Mutating an antibody against an actinomycete polyketide cyclase family protein

The surface covered by the antibody in this study is mostly β-strand. It takes in one stretch running from glutamate 10 to threonine 14 and another from glutamate 81 to alanine 93, and it belongs to an Actinomycetes protein of the polyketide cyclase / dehydrase and lipid transport family. All structures and effects on binding described here are a prediction model's estimates, and none was measured.

Target sequence: MSGSPPFVDEHRITVGAPRERVWAAARDYCERSLVKDRDSPLFRLLGTEPRTGFTIAAQAPGKWLELEGRHRFAQYRLHFELDDLGGGSTGLAALTYADFPGLSGRVYRLLVVGSGGHRVAVRGMLRSISRSSRVD

Starting antibody Fv: VH: EVQLVQSGAEVKKPGSSVKVSCKASGGTFSNYIISWVRQAPGQGLEWMGGIVTDLGRTNYAQKFQGRVTITADESTSTAYMELSSLRSEDTAVYYCARTAFGPRMIEIWGQGTLVTVSS VL: NFMLTQPHSVSESPGKTVTISCTRSSGSIGSNFVYWYQQRPGSAPTTVIYRNSNRSSGVPDRFSGSIDSSSNSASLTISGLKTEDEADYYCQSYDSSTYSIVFGGGTKLTVL

Structure prediction before any mutation:
């Protein structure tokens, strides 16, 4: 069917660290926080596949990293993109793509995306990556 | 919905300077690049330079290095492009554009500002 | 530094298909994404294709973009041509070594 779910939103942050360091921080964050096997009652309730919520679907080291996953209410993809801004700074963006099938999926979208919860979570990811990349 | 609104048309004499403003309304100005692109009558699009709004870091096309100054004021969500030592061949429509990180795609174009340089 | 070369003009009849090429002079076309802009007379450009092949919101399915490594070029293809497709089309890429946006010369599409 569709290989890429519809675009939902994007969030951006400017990071005061070189692209190589931001890449390392983003990759580490994703592996530790999004891909690593963690026991989560919420993820079990949602029926997430993989159980950790995400798996790394594709990457271009130093440039972008793409994760994907699905659960009862959504099929989703999270794409991180890095841009060398010069002067030792990096632009970091997180792009979200997701399908919300059926009425239950549309209700879920309203409760998570429409409420602002998704925005808070993604901005939290970006801030964590930014902090980790600047530690030195 | 974000819009970029530019200052009005200007008529200038050779040797003078022009400063075009570009205000972001209905959305965020931070964490983007504001690019300036011009188009002479009947000609194509020509990138002049850009500014990273949060950092103030600028990059200019070699052709305009030394004549163009791009600035941004986050408090008013406004970018400026100043072009000095104007010549008749600088007659063009000047666009500001919000440029995304990474892809360096122009997401949003301003309406354009006609600058006419005539003696 | 590289240039993007487009044909100056193309024309075709309504209902037919046209392809606009965008050839990169040095370095690989695949090094950076290619974008396509449509500009109607008297108006600012608008994005129709981003990241080589993705349509912008509101752009009809008959617009498509592609990359060809062997000819070192990108292409914008418009099928089922309509009179409202008559416009100037620009490809764009990015030179990361100089932090510069690079535009093609533009192509005037006439729908006869």
């Amino acid at each position: 069917m569709s290989g890429s779910p519809p675009f939902v939103d994007e969030h951006r942050i400017t990071v005061g660290a070189p692209r190589e360091r931001v890449w390392a921080a983003a990759r580490d964050y994703c592996e530790r926080s999004l891909v690593k096997d963690r026991d989560s009652p919420l993820f079990r309730l949602l029926g997430t596949e993989p159980r950790t919520g995400f798996t790394i679907a594709a990457q271009a080291p130093g440039k972008w990293l793409e994760l994907e996953g699905r659960h009862r209410f959504a099929q989703y993809r999270l794409h991180f993109e890095l841009d060398d801004l010069g002067g030792g700074s990096t632009g970091l963006a997180a792009l979200t793509y997701a399908d919300f099938p059926g009425l239950s999926g549309r209700v879920y979208r309203l409760l998570v995306v429409g409420s602002g919860g998704h925005r808070v979570a993604v901005r939290g990811m970006l801030r964590s990556i930014s902090r980790s990349s600047r530690v030195d | 919905e974000v819009q970029l609104v530019q200052s009005g048309a200007e008529v200038k004499k050779p040797g003078s300077s022009v400063k075009v403003s570009c205000k972001a309304s209905g959305g965020t100005f931070s964490n983007y690049i504001i690019s300036w692109v011009r188009q002479a009558p009947g000609q194509g699009l020509e990138w002049m330079g850009g500014i990273v709004t949060d950092l103030g870091r600028t990059n200019y096309a070699q052709k305009f290095q030394g004549r163009v100054t791009i600035t941004a004021d986050e408090s008013t969500s406004t970018a400026y492009m100043e072009l000095s030592s104007l010549r008749s061949e600088d007659t063009a429509v000047y666009y500001c554009a919000r440029t995304a990180f990474g892809p360096r795609m122009i997401e949003i174009w301003g309406q354009g500002t006609l600058v006419t340089v005539s003696s | 530094n590289f240039m993007l070369t487009q044909p100056h003009s193309v024309s075709e009849s309504p209902g037919k298909t046209v392809t606009i090429s965008c050839t990169r002079s040095s370095g690989s076309i695949g090094s950076n994404f290619v974008y396509w802009y449509q500009q109607r007379p008297g108006s600012a450009p608008t994005t129709v294709i981003y990241r080589n092949s993705n349509r912008s919101s509101g752009v009809p399915d008959r617009f498509s973009g592609s990359i060809d490594s062997s000819s070192n070029s990108a292409s914008l293809t418009i099928s089922g041509l309509k009179t409202e497709d008559e416009a100037d089309y620009y490809c764009q890429s990015y030179d990361s070594s100089t932090y510069s946006i690079v535009f093609g010369g533009g192509t005037k599409l006439t729908v006869l």

Numbering runs sequentially along each chain. Antibody residues are marked VH or VL, and unmarked residues are the target's. Each step was built on the best design so far and compared with it, beginning with an antibody that could not be placed reliably on the target.

Step 1, VH Y32→F/L55→P, was predicted to weaken binding and was dropped. It removed a hydroxyl from CDR-H1 and put a rigid proline in CDR-H2. Neither version had a dependable pose, so contacts could not explain the result.

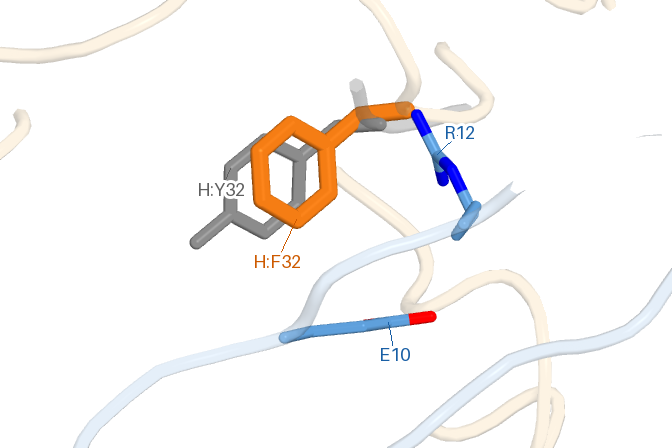
VH Y32→F near target E10 and R12, with the old binder laid onto the new pose (old side chain gray, new orange, target residues blue). Each close-up shows one of several predicted models, with close polar atoms joined by dashes; a bond that most other predictions lack is treated as absent in the text.

With VH R57→M/N59→Y in step 2, the modelled interface improved, and both mutations were carried forward. A defined pose emerged with CDR-H2 against the target: VH M57 rested on G86, while VH Y59 lay against L85 and hydrogen-bonded to its backbone. Less polar side chains plausibly suited this leucine and glycine patch.

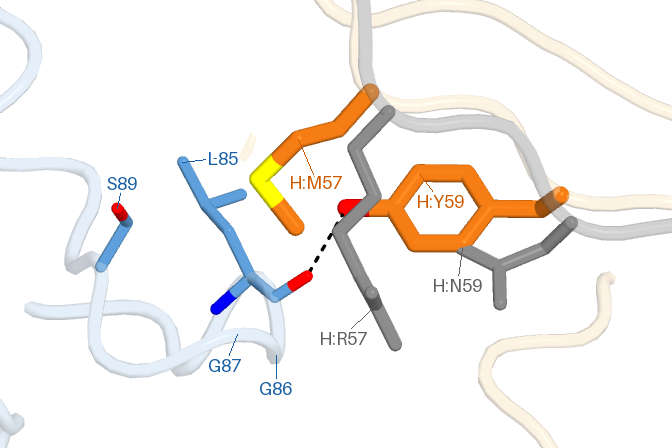
VH R57→M/N59→Y beside target L85, G86, G87 and S89.

Step 3 made VH N31→S/G102→A, which was expected to help and was kept. In CDR-H1, serine still touched R12 and I13 but gave up the asparagine's hydrogen bonds to T14. In CDR-H3, a backbone hydrogen bond to D83 gave way to packing against E81. These contacts did not obviously explain the gain, though alanine may have steadied the loop.

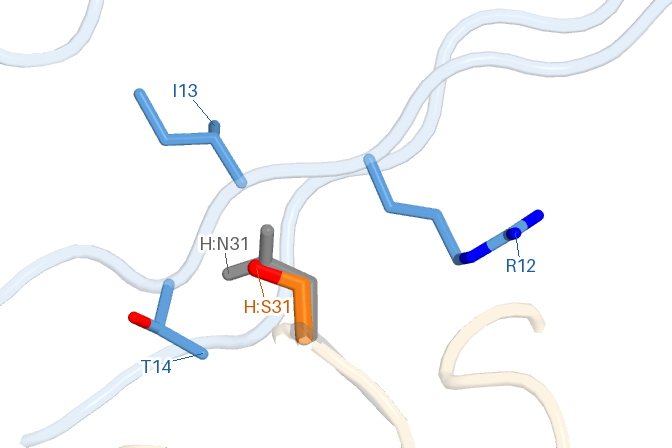
VH N31→S beside target R12, I13 and T14.

VH Y32→W/A100→V, in step 4, was expected to hurt and was set aside. Valine leaned on R12 where alanine had only grazed E10 and D83, and its CDR-H3 neighbours gained contact with L92 and D83. Tryptophan, however, lost the tyrosine's hydrogen bond and packing with R12, which may have outweighed those additions.

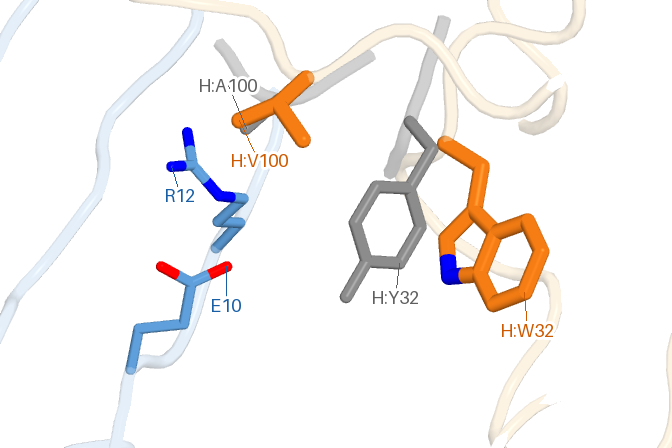
VH Y32→W/A100→V near target E10 and R12.

Step 5 tried VH D54→H/A100→N, which was predicted to be very damaging and was discarded. The antibody no longer had a reliable placement. VH D54 had touched and hydrogen-bonded to T14, a fit that the larger, mostly neutral histidine may not have reproduced, although the asparagine could also have been responsible.

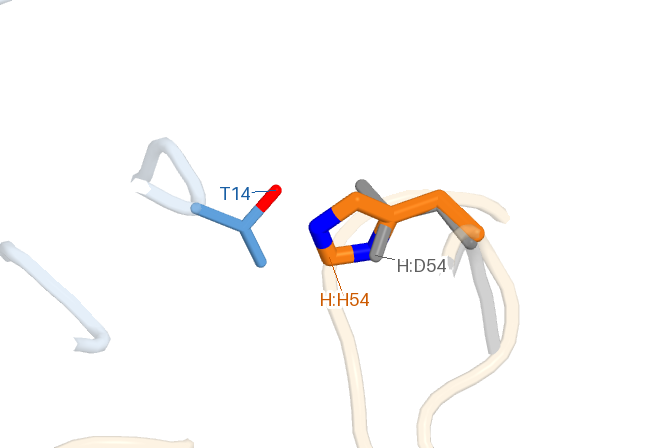
VH D54→H at target T14, with the variant laid onto the earlier pose.

In step 6, VH Y59→N/A100→K was predicted to strengthen binding and became the best design so far. Restoring VH N59 gave up the hydrogen bond to the L85 backbone, though VH M57 now reached L85. Replacing the barely engaged alanine, VH K100 formed a salt bridge with E10 and lay against R12 despite their shared positive charge. An unfavorable approach between VH E107 and E10 also disappeared. Better charge pairing around E10 was a likely reason, but the lysine was not tested alone.

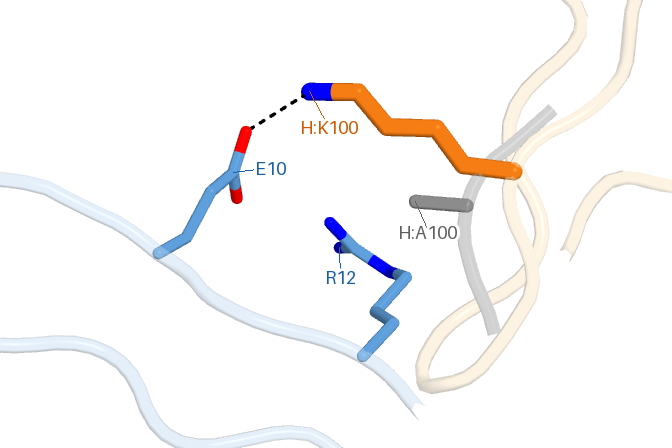
VH A100→K beside target E10 and R12.

Step 7 combined VH R104→Y/VL Y99→S, and the modelled interface deteriorated sharply, so neither was kept. The arginine had formed a salt bridge with D83 and a hydrogen bond to the D84 backbone. The CDR-L3 tyrosine had hydrogen-bonded to D84 and covered D84 through G86. Removing both a complementary charge and a broad ring probably explained why no dependable pose remained.

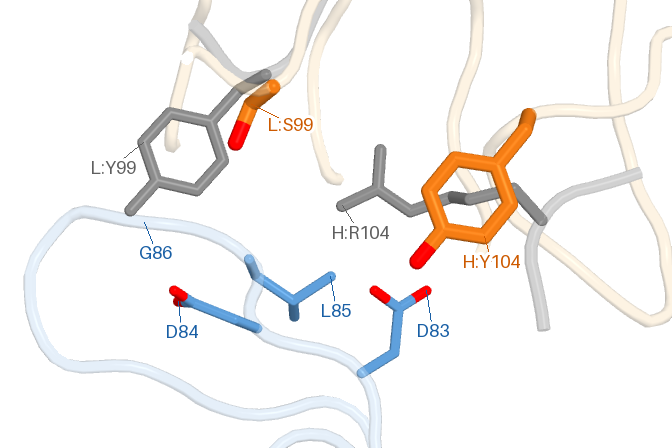
VH R104→Y/VL Y99→S by target D83, D84, L85 and G86, with the variant laid onto the earlier pose.

VH K100→Q/P103→R, step 8, was expected to hurt badly and was rejected. The pose became uncertain. Neutral glutamine could not preserve the salt bridge to E10, and arginine replaced a proline that had rested on E81 and perhaps held CDR-H3 in shape.

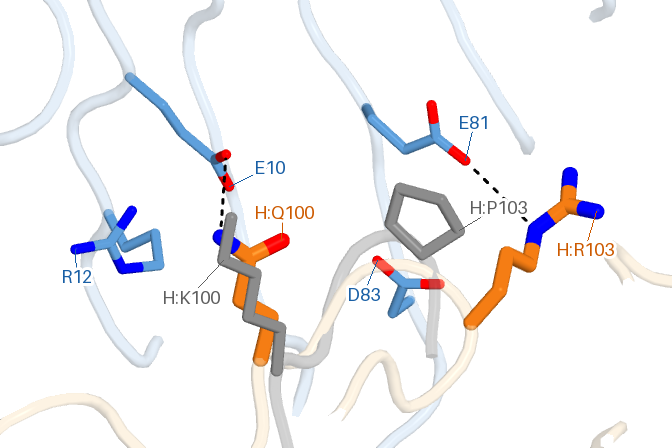
VH K100→Q/P103→R with target E10, R12, E81 and D83.

Step 9 introduced VH M57→I/P103→L, which was predicted to weaken binding greatly and was dropped. Isoleucine retained G86 but lost L85, and leucine lost the proline's contact with E81. Although VH Y32 gained a hydrogen bond to R12, the VH F101 backbone lost its own, and VH R104 stopped packing against D83. This suggested a wider disturbance of CDR-H3.

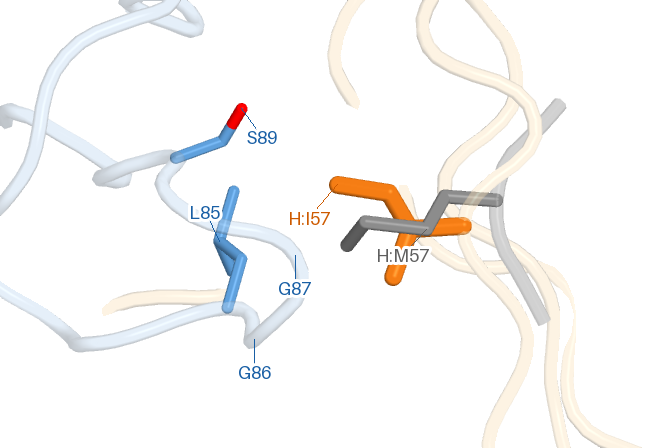
VH M57→I beside target L85, G86, G87 and S89.

With VH M57→I/VL Y99→N in step 10, the modelled interface deteriorated markedly, and the pair was discarded. Isoleucine again missed L85, while asparagine only brushed D84 and G86, without the tyrosine's hydrogen bond. VH D54 also lost its packing on T14, and VH F101 its bond to R12. Uncovering L85 from both chains may have loosened the whole fit.

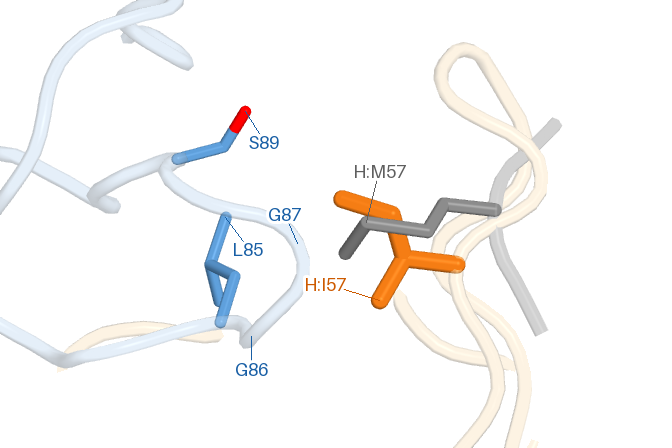
VH M57→I with target L85, G86, G87 and S89.

Step 11, VH M57→I/F101→Y, was predicted to be highly damaging and was not adopted. Tyrosine covered the same residues as phenylalanine (R12, I13, T14, L85 and G91), but the backbone hydrogen bond to R12 was gone, as was the methionine's contact with L85. A new salt bridge from VL R51 to E81 apparently could not compensate.

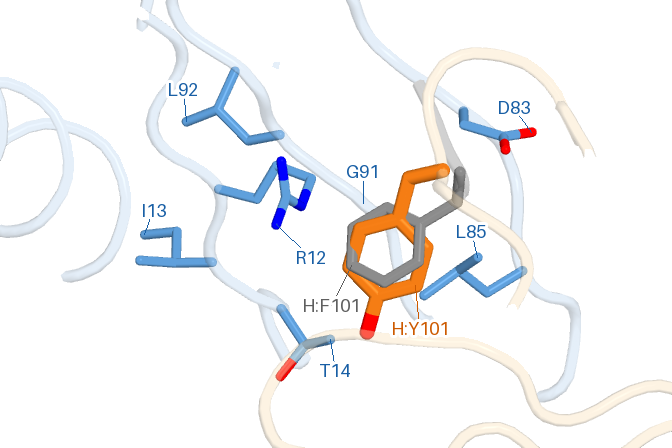
VH F101→Y among target R12, I13, T14, D83, L85, G91 and L92.

In step 12, VH K100→I/VL Y99→N was expected to hurt severely and was set aside. No trustworthy pose remained. Isoleucine offered E10 no charge and asparagine offered L85 no ring, so the pair probably removed support from both stretches of the site.

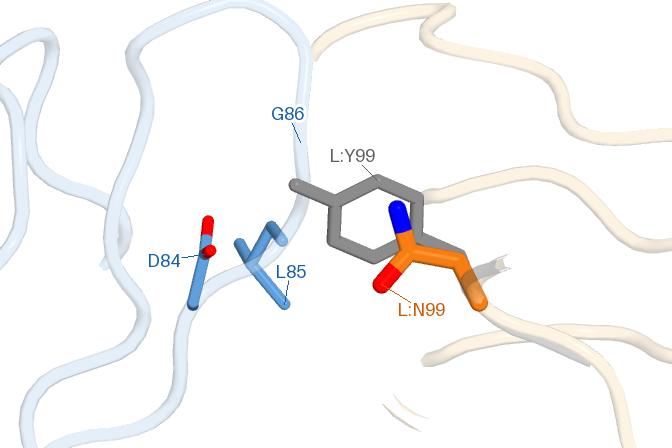
VL Y99→N by target D84, L85 and G86, with the variant laid onto the earlier pose.

Step 13 made VH N59→S/P103→A, which was predicted to weaken binding substantially and was rejected. Serine lost only a faint contact with L85, while alanine left E81 and merely grazed D83. VH F101 lost its bond to R12, VH R104 its packing on D83, and VH M57 its reach to L85. The resemblance to step 9 suggested that proline had been organizing its neighbours.

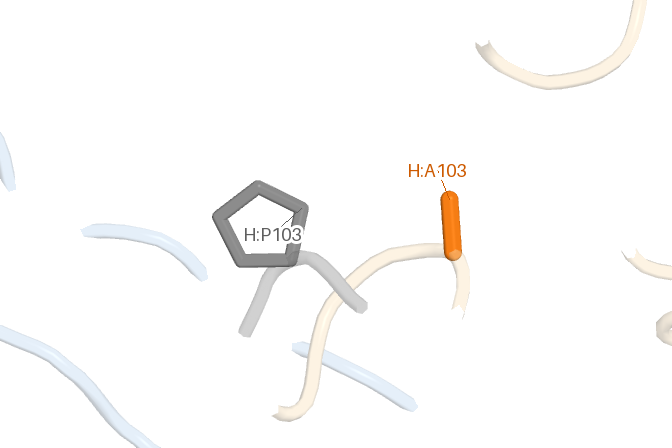
VH P103→A, with the old binder laid onto the new pose and no target residue near enough to draw.

VH V52→F/K100→T, in step 14, was predicted to be severely damaging and was dropped. The antibody could not be placed with confidence. Phenylalanine may have crowded the spot where valine met L85, and threonine lacked the length and charge with which lysine had engaged E10.

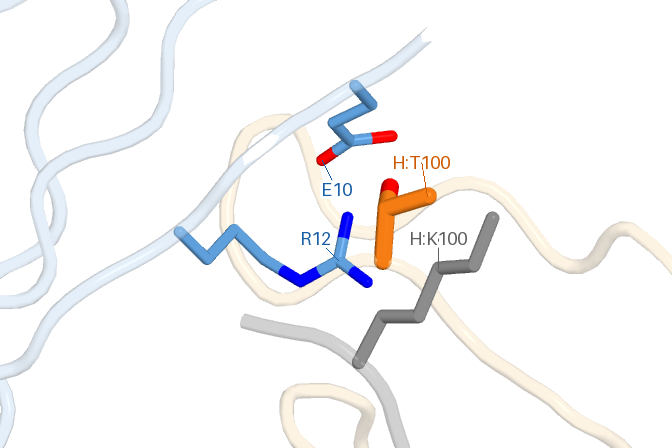
VH K100→T near target E10 and R12.

Step 15 paired VH M57→I/R104→K, and the modelled interface deteriorated greatly, so neither was retained. Lysine preserved the packing on D83 and the hydrogen bond to the D84 backbone, but not the salt bridge. Arginine's broad charged tip may have been needed to make both bonds, though isoleucine again lost L85 and could have shared the blame.

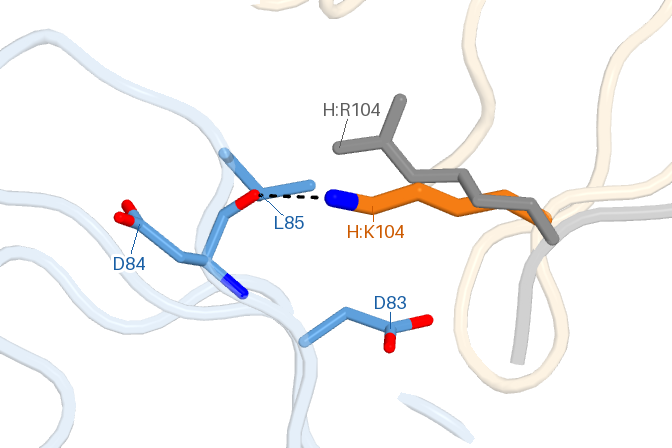
VH R104→K beside target D83, D84 and L85.

In step 16, VH M57→T/A102→K was expected to hurt considerably and was discarded. Threonine exchanged packing on L85 and G86 for a hydrogen bond to S89. Lysine reached E10, but lost the E81 contact and the backbone hydrogen bonds to R12 and D83 that alanine had by then established. New contacts from VH L55 to V15 and G16 suggested that the antibody had shifted, gaining polar bonds at the expense of its existing fit.

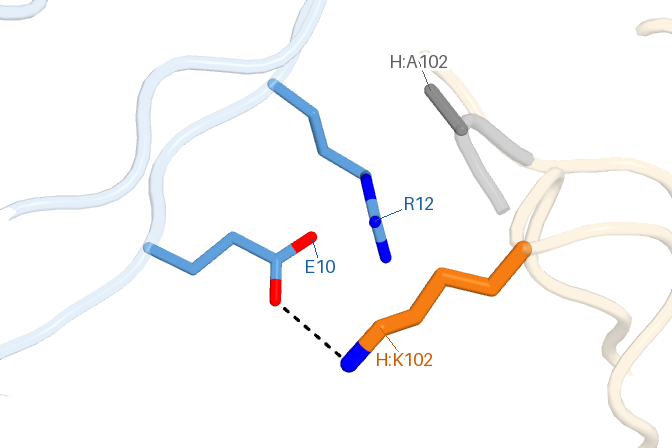
VH A102→K near target E10 and R12, with the old binder laid onto the new pose.

The best design overall came from step 6. It carried VH N31→S/R57→M/A100→K/G102→A with VL unchanged, and its confidently modelled interface was greatly improved over the start.

Final sequence: VH: EVQLVQSGAEVKKPGSSVKVSCKASGGTFSSYIISWVRQAPGQGLEWMGGIVTDLGMTNYAQKFQGRVTITADESTSTAYMELSSLRSEDTAVYYCARTKFAPRMIEIWGQGTLVTVSS VL: NFMLTQPHSVSESPGKTVTISCTRSSGSIGSNFVYWYQQRPGSAPTTVIYRNSNRSSGVPDRFSGSIDSSSNSASLTISGLKTEDEADYYCQSYDSSTYSIVFGGGTKLTVL

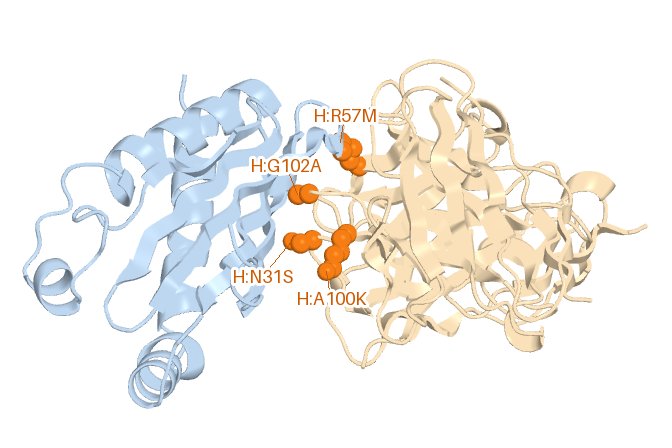
The final complex, with the target pale blue, the antibody pale orange and side chains that differ from the start as orange spheres.

Because mutations came in pairs, preferences at single positions remained inferences. The predictions favored an interface centred on CDR-H3, with lysine at VH 100 for E10 and arginine at VH 104 for D83. Between them, they favored phenylalanine at VH 101 spanning both stretches, a small alanine at VH 102 with its backbone bonded to R12 and D83, and proline at VH 103 against E81. Around this core, compact VH V52, flexible VH M57 and aromatic VL Y99 covered the L85 patch, while VH D54 and VH L55 met T14. The changes to avoid appeared to be removing either salt bridge, replacing the proline, shortening the side chains over L85, or adding contacts at the cost of the backbone hydrogen bonds of CDR-H3.